Mutating an antibody Fv against a HicB family protein

The antibody covers a surface made of a glutamate-rich helical stretch and the strands and loops beside it, on a HicB family protein from Chloroherpeton thalassium. All structures and binding effects here are computed, and none is measured.

Target: MIPSLFFNKTYIIMKLIIEKDGEGYLAKIEGHENLFAFAYSEKEAIIELKNVVEMIMDYHLEQINEERIIRNRLISTVEKYAVQV

Starting Fv: VH: QVQLQESGPGLVKPSETLSLTCTVSGGSISSRYAYWGWIRQPPGKGLEWIGSIYSSGSTNYNPSLKSRVTISVDTSKNQFSLKMNSMTAADTAVYYCARERTSDSGGSYYSLKNMIPYWGQGTLVTVSS VL: QSALTQPPSVSGAPGQRVAISCTGSSANIGRYTGVHWYQQLPRTAPKLLIYGASLRPSGVPDRFSGSQSGTSASLVITGLQPEDEADYFCQSYDYSSGVVVFGTGTKVTVL

Structure prediction before any mutation:
């Protein structure tokens, strides 16, 4: 495999931690105390945590797109007034 | 950007049924991690969650109101609705529709359950004898 | 089914720090739950201020911070400004009753 392929790809690695907790399992993301799920089976806890991560990424993408639109409109307005005729 | 707008009558007679509709714009009511909720606030008081609906028709209701509440969704109109029977003066409140974010996996415990990033402007419903 | 308990009011001068407590039970604030916070300006809808105990949505200044421990949560406002004068509500999910629950609300007054 050519090294340039690795340079053109971005990977997000999130370390999954699974703990026995009482009669069930707590799944969480190392370094992200706000991202966790609990279920009475290990498989269900992992599935729910995956859904939580997908949900928050979707929310963050919505926020980023809204900010990008606002920023682009502001930059266009500033550039319009900065152009000297 | 997602916008929510409540519509319906501002005045309801005692014992009658309230009917409100929320129109969703700037986004799809069929969004995967979206539940569509109703919350009310009596004047000068706190917030009470009424219930929510997913685009498939699956509902969750506040147990204290469940016997007289029906929430429905019309995906073709990008709308969802609230019906509340047997209205009394105690039901006078500002009614908000909202977009809740939650997983569609039932029964699980998780950290971001039912956060509410998007609210309508609210509509005052007065129950007057 | 009880609401989450908040102080009715807190106050501070501009630039000061105020803290708002939110107290629940193990069924609604605990090991497996996150608390959300909303700011409500007069005659407006609530606005999401903090979610998942301590996360800020885009556009919320970092002078707003949240934390959660045991069966309680806290919202802290540092560098208090006149525009922070509003009602603040915490919110969680009560697993024993299946209900989204809100706090009783706290009015913040800027002196």
């Amino acid at each position: 495999m050519i090294p340039s392929l690795f340079f053109n790809k971005t990977y997000i690695i999130m370390k999954l931690i699974i703990e026995k907790d009482g009669e069930g399992y707590l799944a969480k993301i190392e370094g992200h105390e706000n991202l966790f799920a609990f279920a009475y089976s290990e498989k269900e806890a992992i599935i729910e945590l995956k859904n939580v991560v997908e949900m928050i990424m979707d929310y963050h993408l919505e926020q980023i797109n809204e900010e990008r639109i606002i920023r682009n409109r502001l930059i266009s307005t500033v550039e319009k007034y900065a152009v000297q005729v | 950007q997602v916008q929510l707008q409540e519509s319906g009558p501002g005045l309801v007679k005692p014992s009658e049924t309230l009917s409100l509709t929320c129109t969703v714009s700037g986004g799809s009511i069929s969004s995967r991690y979206a539940y569509w909720g109703w919350i009310r606030q009596p004047p000068g008081k706190g917030l009470e969650w009424i219930g929510s609906i997913y685009s498939s028709g699956s509902t969750n209701y506040n147990p204290s109101l469940k016997s007289r509440v029906t929430i429905s969704v019309d995906t073709s109109k990008n709308q969802f609705s609230l019906k509340m029977n047997s209205m009394t003066a105690a039901d006078t409140a500002v009614y908000y529709c909202a977009r809740e974010r939650t997983s569609d996996s039932g029964g699980s415990y998780y950290s971001l359950k039912n956060m509410i990033p998007y609210w309508g402007q609210g509509t005052l419903v007065t129950v007057s004898s | 089914q009880s609401a989450l308990t908040q102080p009715p009011s807190v106050s501070g001068a501009p630039g000061q720090r105020v803290a708002i407590s939110c107290t629940g039970s193990s069924a609604n604030i605990g090991r497996y739950t996150g608390v959300h916070w909303y700011q409500q300006l007069p005659r407006t809808a609530p606005k999401l201020l903090i979610y998942g105990a301590s996360l800020r949505p885009s556009g919320v200044p970092d002078r707003f911070s949240g934390s959660q421990s045991g069966t309680s949560a806290s919202l802290v406002i540092t560098g208090l400004q006149p525009e922070d004068e509003a009602d603040y509500f915490c919110q969680s999910y009560d697993y024993s009753s299946g209900v989204v629950v809100f706090g009783t609300g706290t009015k913040v007054t800027v002196l």

Numbering runs sequentially along each chain. Antibody residues are marked heavy or light, and unmarked residues belong to the target. Each mutant is compared with the parent sequence, meaning the best design so far.

Light R31L+S54R replaces a CDR-L1 arginine that forms a salt bridge with D21 and a CDR-L2 serine that hydrogen-bonds to N34. The predicted effect is strongly negative. The mutant cannot be placed on the target with confidence, so its contacts are unknown, though leucine certainly cannot supply the charge pair.

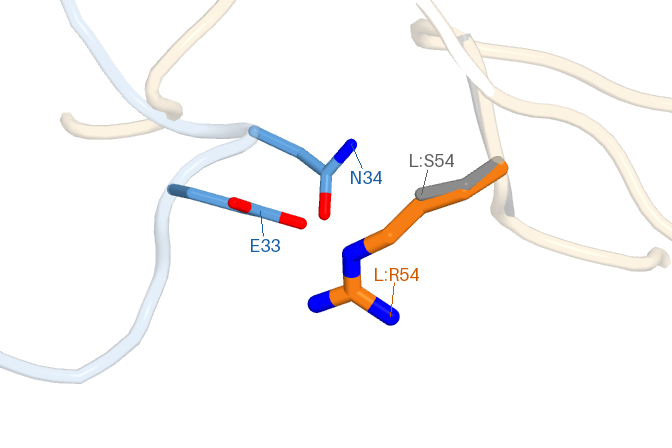
Light S54R near target E33 and N34, with the mutant overlaid on the earlier pose (old side chain gray, new orange, target blue). Here and below, any dashes link polar atoms that lie close in one sampled model; the text goes by what most predictions agree on, which may be fewer bonds.

In heavy Y54S+M115W, the CDR-H2 tyrosine has no lasting target contact and the CDR-H3 methionine rests on Y59. This mutant ranks higher and becomes the parent sequence. The tryptophan reaches both M55 and Y59, and heavy R32 gains a salt bridge with D58. Broader nonpolar coverage may help, but the serine, which still contacts nothing steadily, could contribute indirectly.

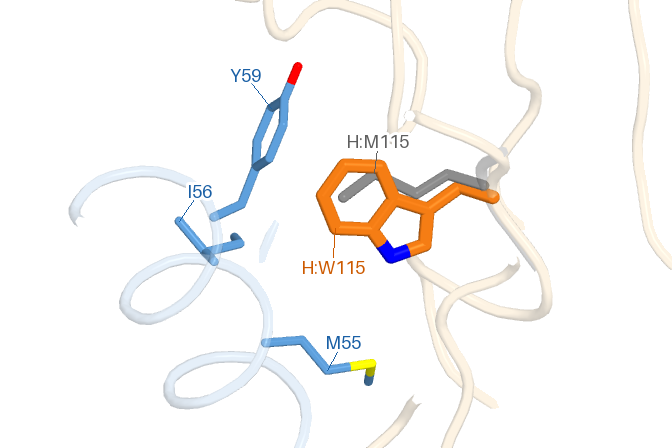
Heavy M115W beside target M55, I56 and Y59.

Heavy R101N + light T33G removes a CDR-H3 arginine that lies against Y59 and pairs with E62, along with a CDR-L1 threonine that grazes F36. The ranking is essentially unchanged. The asparagine settles against M55 and the glycine has no steady contact, suggesting that the E62 salt bridge is dispensable.

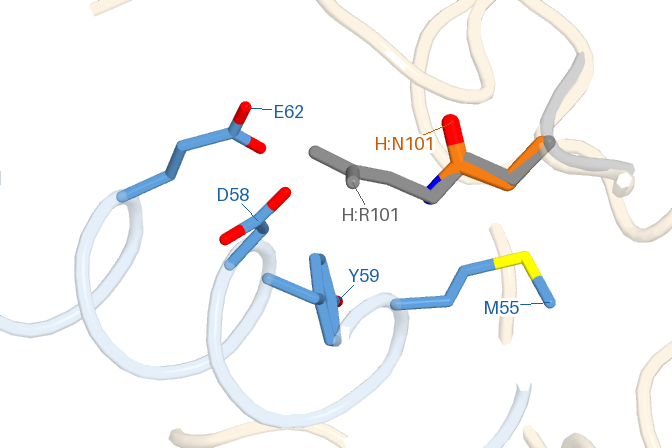
Heavy R101N with target M55, D58, Y59 and E62.

Heavy S103D+Y118N alters two CDR-H3 residues, a serine hydrogen-bonded to E48 and a tyrosine that touches Y59 and bonds to E62. The pair is predicted to weaken binding. The aspartate bonds to N51 but puts negative charge beside E48, while the asparagine loses hold of the target. Repulsion and lost aromatic packing are both plausible causes.

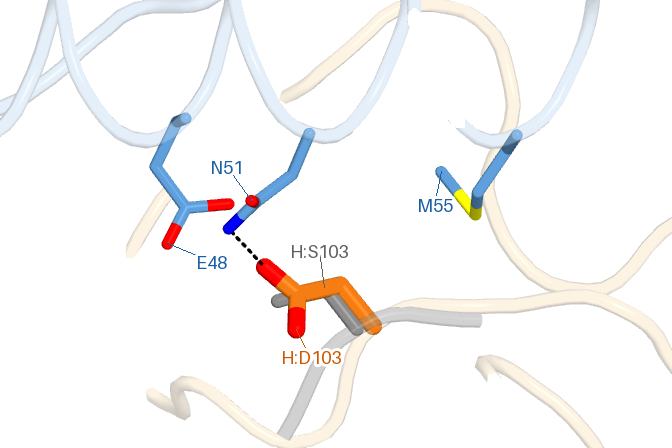
Heavy S103D near target E48, N51 and M55.

Heavy R101H+Y109R again replaces the arginine at Y59 and E62, together with a CDR-H3 tyrosine that meets F38 through both ring and backbone. The predicted effect is neutral. Histidine contacts M55 and Y59, and heavy R109 keeps the backbone hydrogen bond to F38, which probably matters more than the lost ring.

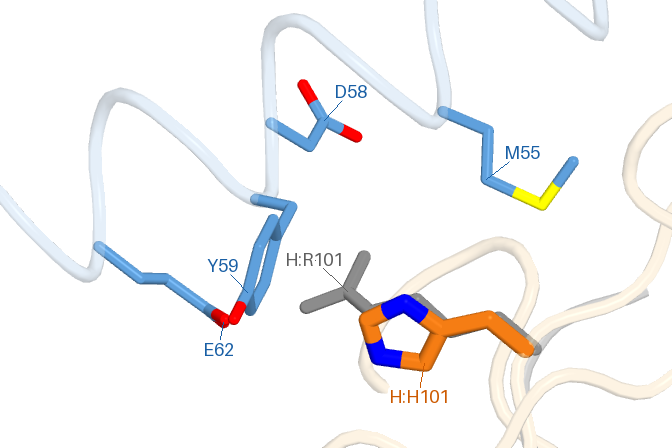
Heavy R101H with target M55, D58, Y59 and E62.

Heavy R101I + light L55S pairs another change to that arginine with one to a CDR-L2 leucine lying against N34. The score hardly separates mutant from parent. Isoleucine touches M55, and the new serine bonds to N34 as light S54 lets go, an apparently even trade.

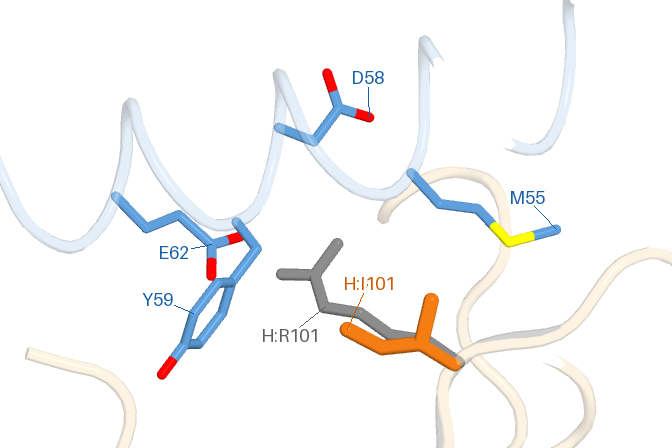
Heavy R101I with target M55, D58, Y59 and E62.

In light Y32D+S58R, the CDR-L1 tyrosine bonds to D21 and covers L26 and F38, while the CDR-L2 serine touches Q63. The mutant is predicted to destabilize the complex severely. The arginine gains a salt bridge with E67 and contacts Q63 and I64, but the aspartate touches only F36. Losing a ring that serves both polar and nonpolar neighbors likely outweighs those gains.

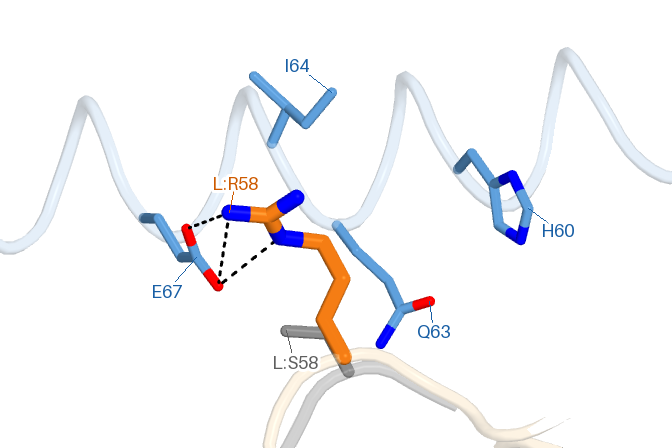
Light S58R among target H60, Q63, I64 and E67.

Heavy S108W+S111F changes two CDR-H3 serines, the first against E48 and the second hydrogen-bonded to the backbone of N34 and F36. It ranks far lower. The new rings touch F38 and F36 respectively, but the hydrogen bonds at heavy 111 disappear. Bulk probably disrupts the close fit against the target strand.

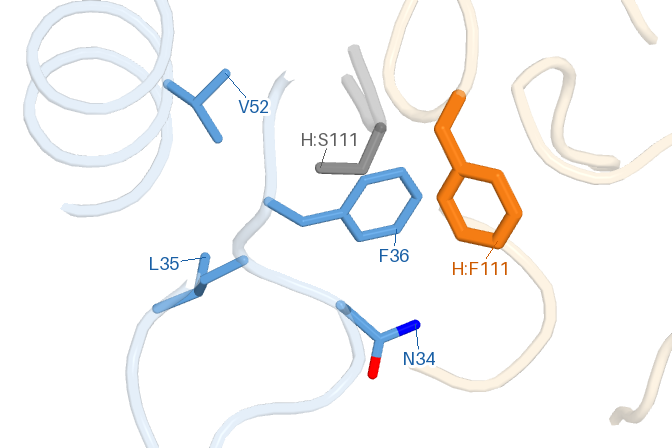
Heavy S111F by target N34, L35, F36 and V52.

Heavy S108R + light R31G revisits the serine beside E48 and the arginine paired with D21. By the score, it is greatly inferior. The new arginine only brushes F38, A39 and Y40, and the glycine leaves D21 without its salt bridge. Both positions have now featured in steep drops with different partners, implicating each without isolating either.

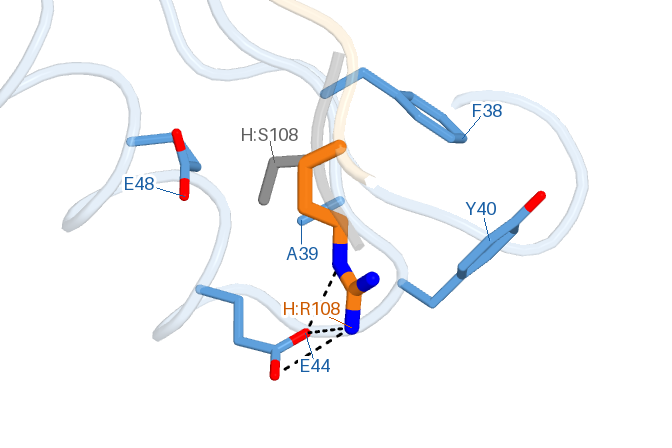
Heavy S108R near target F38, A39, Y40, E44 and E48.

Heavy Y33L+G107I replaces a CDR-H1 tyrosine that bonds to N51 and E54 and touches M55, plus a CDR-H3 glycine that skims A39. The predicted effect is negative. Leucine keeps the packing without the hydrogen bonds, and isoleucine finds no steady partner. The loop may need glycine's flexibility, but the contacts leave the cause open.

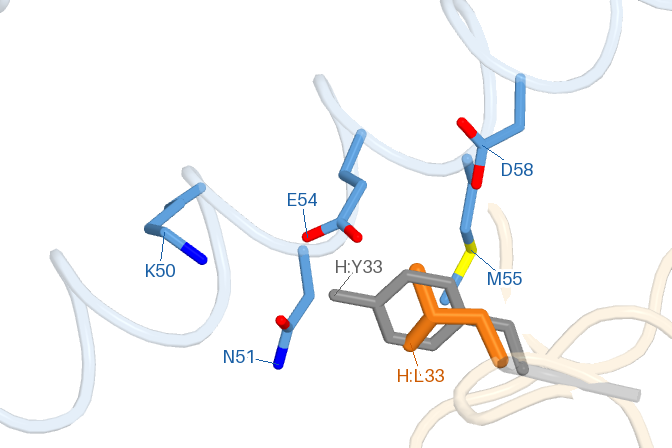
Heavy Y33L with target K50, N51, E54, M55 and D58.

Heavy R101Y+Y110N changes the arginine at Y59 and E62 and a CDR-H3 tyrosine lying across A37, E48, V52 and M55. Predicted binding strengthens, and this becomes the parent sequence. Heavy Y101 contacts M55 and Y59 and bonds to E62. Heavy N110 still touches A37, E48 and V52 and adds a hydrogen bond to E48. An amide suits that carboxylate and may explain the gain, given how little earlier changes at heavy 101 seem to matter.

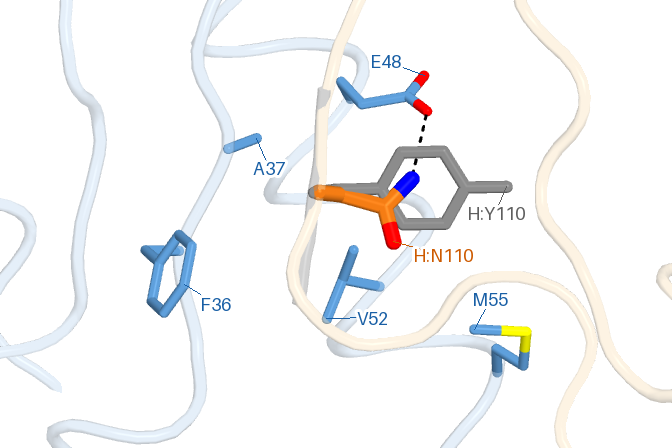
Heavy Y110N among target F36, A37, E48, V52 and M55.

Heavy Y101H+T102S alters the new tyrosine, at M55, Y59 and E62, and the adjacent threonine, which grazes M55. The mutant ranks level with its parent. Histidine keeps the packing but drops the E62 bond, and serine still grazes M55, so a bond from here to E62 again looks optional.

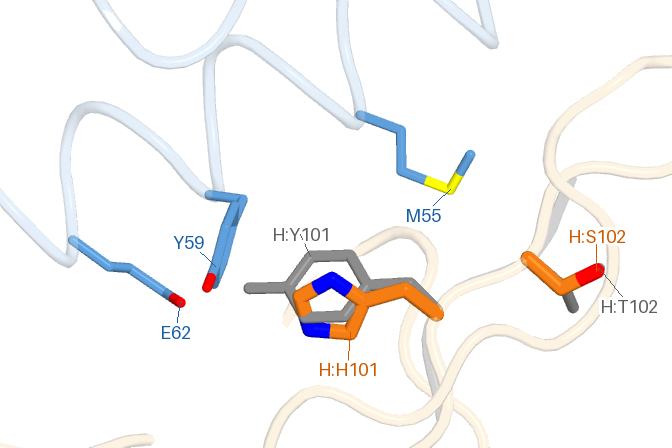
Heavy Y101H+T102S beside target M55, Y59 and E62.

Heavy L112F + light L55V replaces a CDR-H3 leucine against V52, M55 and I56 and the leucine at N34. No real change is predicted. Phenylalanine retains V52 and I56 and exchanges M55 for N34, while valine stays on N34. This nonpolar patch seems to accept either hydrophobic side chain at heavy 112.

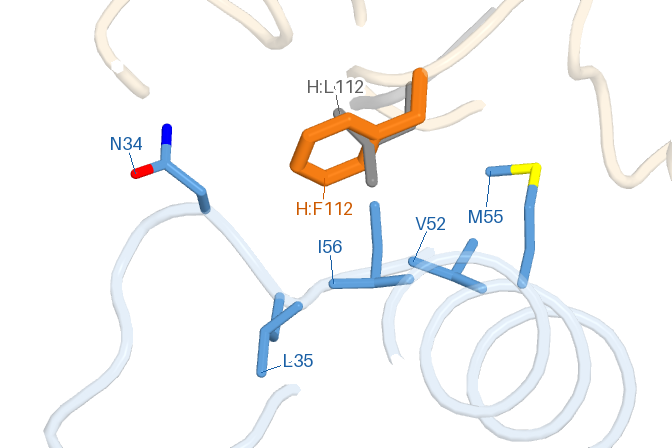
Heavy L112F with target N34, L35, V52, M55 and I56.

Heavy Y33G+W115M removes the tyrosine at N51, E54 and M55 and returns the tryptophan, now touching only Y59, to methionine. The mutant is superior by the score and becomes the parent sequence. Glycine makes no steady contact and methionine stays on Y59. Elsewhere, heavy Y101 reaches D58, heavy S105 bonds to N51 and heavy N110 touches M55. The vacated space may let CDR-H3 settle against the helix, which the bulkier leucine might not allow, though neither mutation is tested alone.

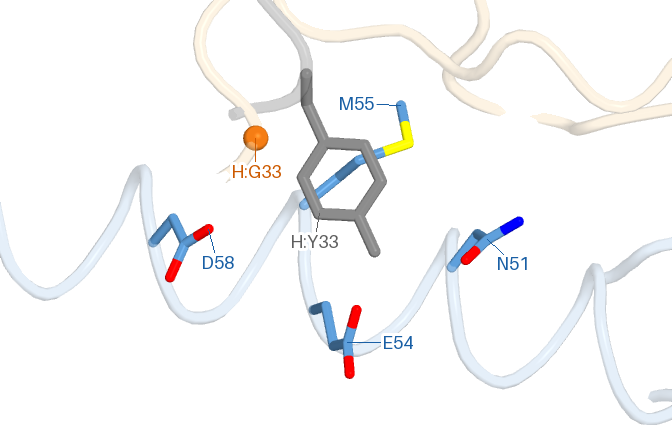
Heavy Y33G near target N51, E54, M55 and D58.

Heavy M115I+Y118S changes two residues that rest on Y59, the tyrosine also touching E62 and bonding to Q63. The complex is predicted to be destabilized. Neither replacement keeps a steady contact, so uncovering Y59 is the likely cost, consistent with the earlier mutant containing heavy Y118N.

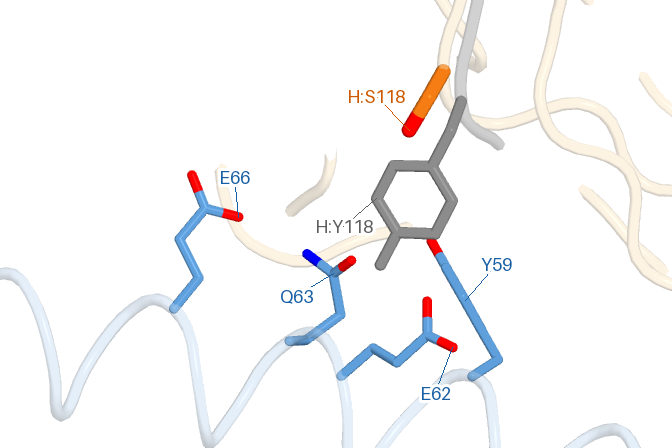
Heavy Y118S with target Y59, E62, Q63 and E66.

In light A53E+L55N, both CDR-L2 residues face N34, the alanine glancingly and the leucine closely. This one ranks lower. Both replacements only skim N34, and light G52 loses its backbone hydrogen bond to it. Since serine and valine appear tolerated at light 55, the glutamate may be unsettling the loop.

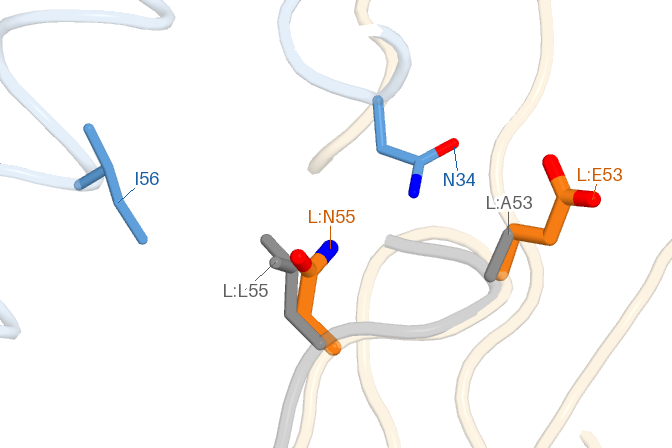
Light A53E+L55N near target N34 and I56.

Light Y51F+S58A removes two hydroxyls, one from a framework tyrosine that touches Y59 and bonds to H60, the other from a serine bonded to E67. The predicted effect is negligible. Phenylalanine contacts I56 and Y59, and alanine grazes Q63. Both hydrogen bonds seem expendable, perhaps because water can replace them.

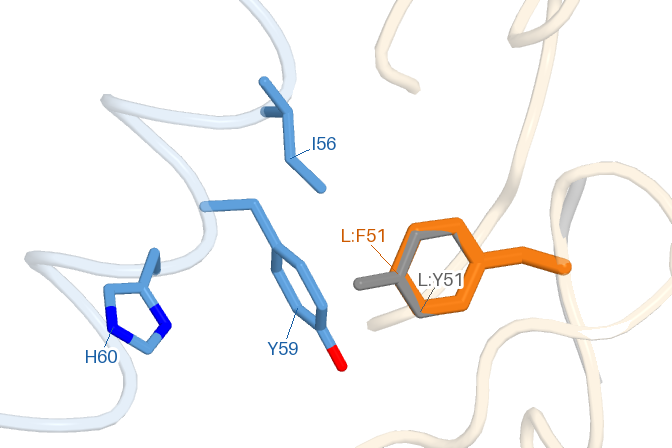
Light Y51F beside target I56, Y59 and H60.

The best design carries heavy Y33G+Y54S+R101Y+Y110N, with heavy M115 restored and the light chain unchanged. It ranks far higher than the start, and its interface is predicted with confidence.

Final Fv: VH: QVQLQESGPGLVKPSETLSLTCTVSGGSISSRGAYWGWIRQPPGKGLEWIGSISSSGSTNYNPSLKSRVTISVDTSKNQFSLKMNSMTAADTAVYYCAREYTSDSGGSYNSLKNMIPYWGQGTLVTVSS VL: QSALTQPPSVSGAPGQRVAISCTGSSANIGRYTGVHWYQQLPRTAPKLLIYGASLRPSGVPDRFSGSQSGTSASLVITGLQPEDEADYFCQSYDYSSGVVVFGTGTKVTVL

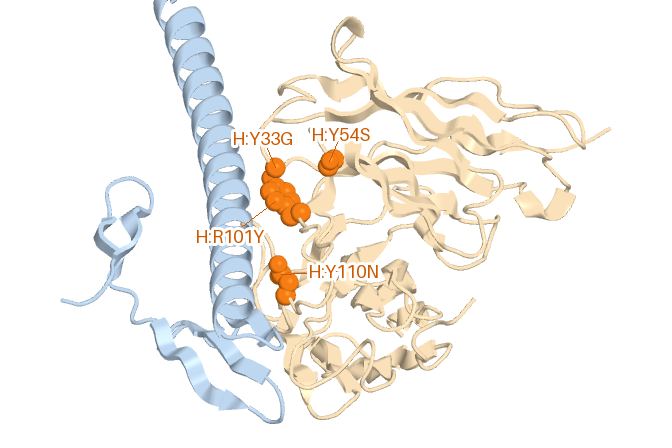
The final complex, with the target pale blue, the antibody pale orange and the changed side chains as orange spheres.

Because the mutations come in pairs, preferences at single positions remain inferences. The predictions favor a CDR-H3 that pairs with the target backbone at F36 and F38 through heavy 111 and 109, with small serines at heavy 108 and 111. They favor neutral hydrogen-bond donors around E48, as in heavy S103, S105 and N110, and a hydrophobic residue at heavy 112 against V52 and I56. Y59 is best covered by methionine or tryptophan at heavy 115 and tyrosine at heavy 118, with an aromatic ring at light 51. Light R31 and Y32 are worth keeping for D21 and its nonpolar neighbors. Heavy 101 is permissive, and glycine is favored at heavy 33 in the final setting.

The predictions argue against acidic side chains at heavy 103, light 32 or light 53, bulk at heavy 107, 108 or 111, and small polar replacements for heavy Y118. Acidic as this surface is, simply adding arginines brings no predicted gain.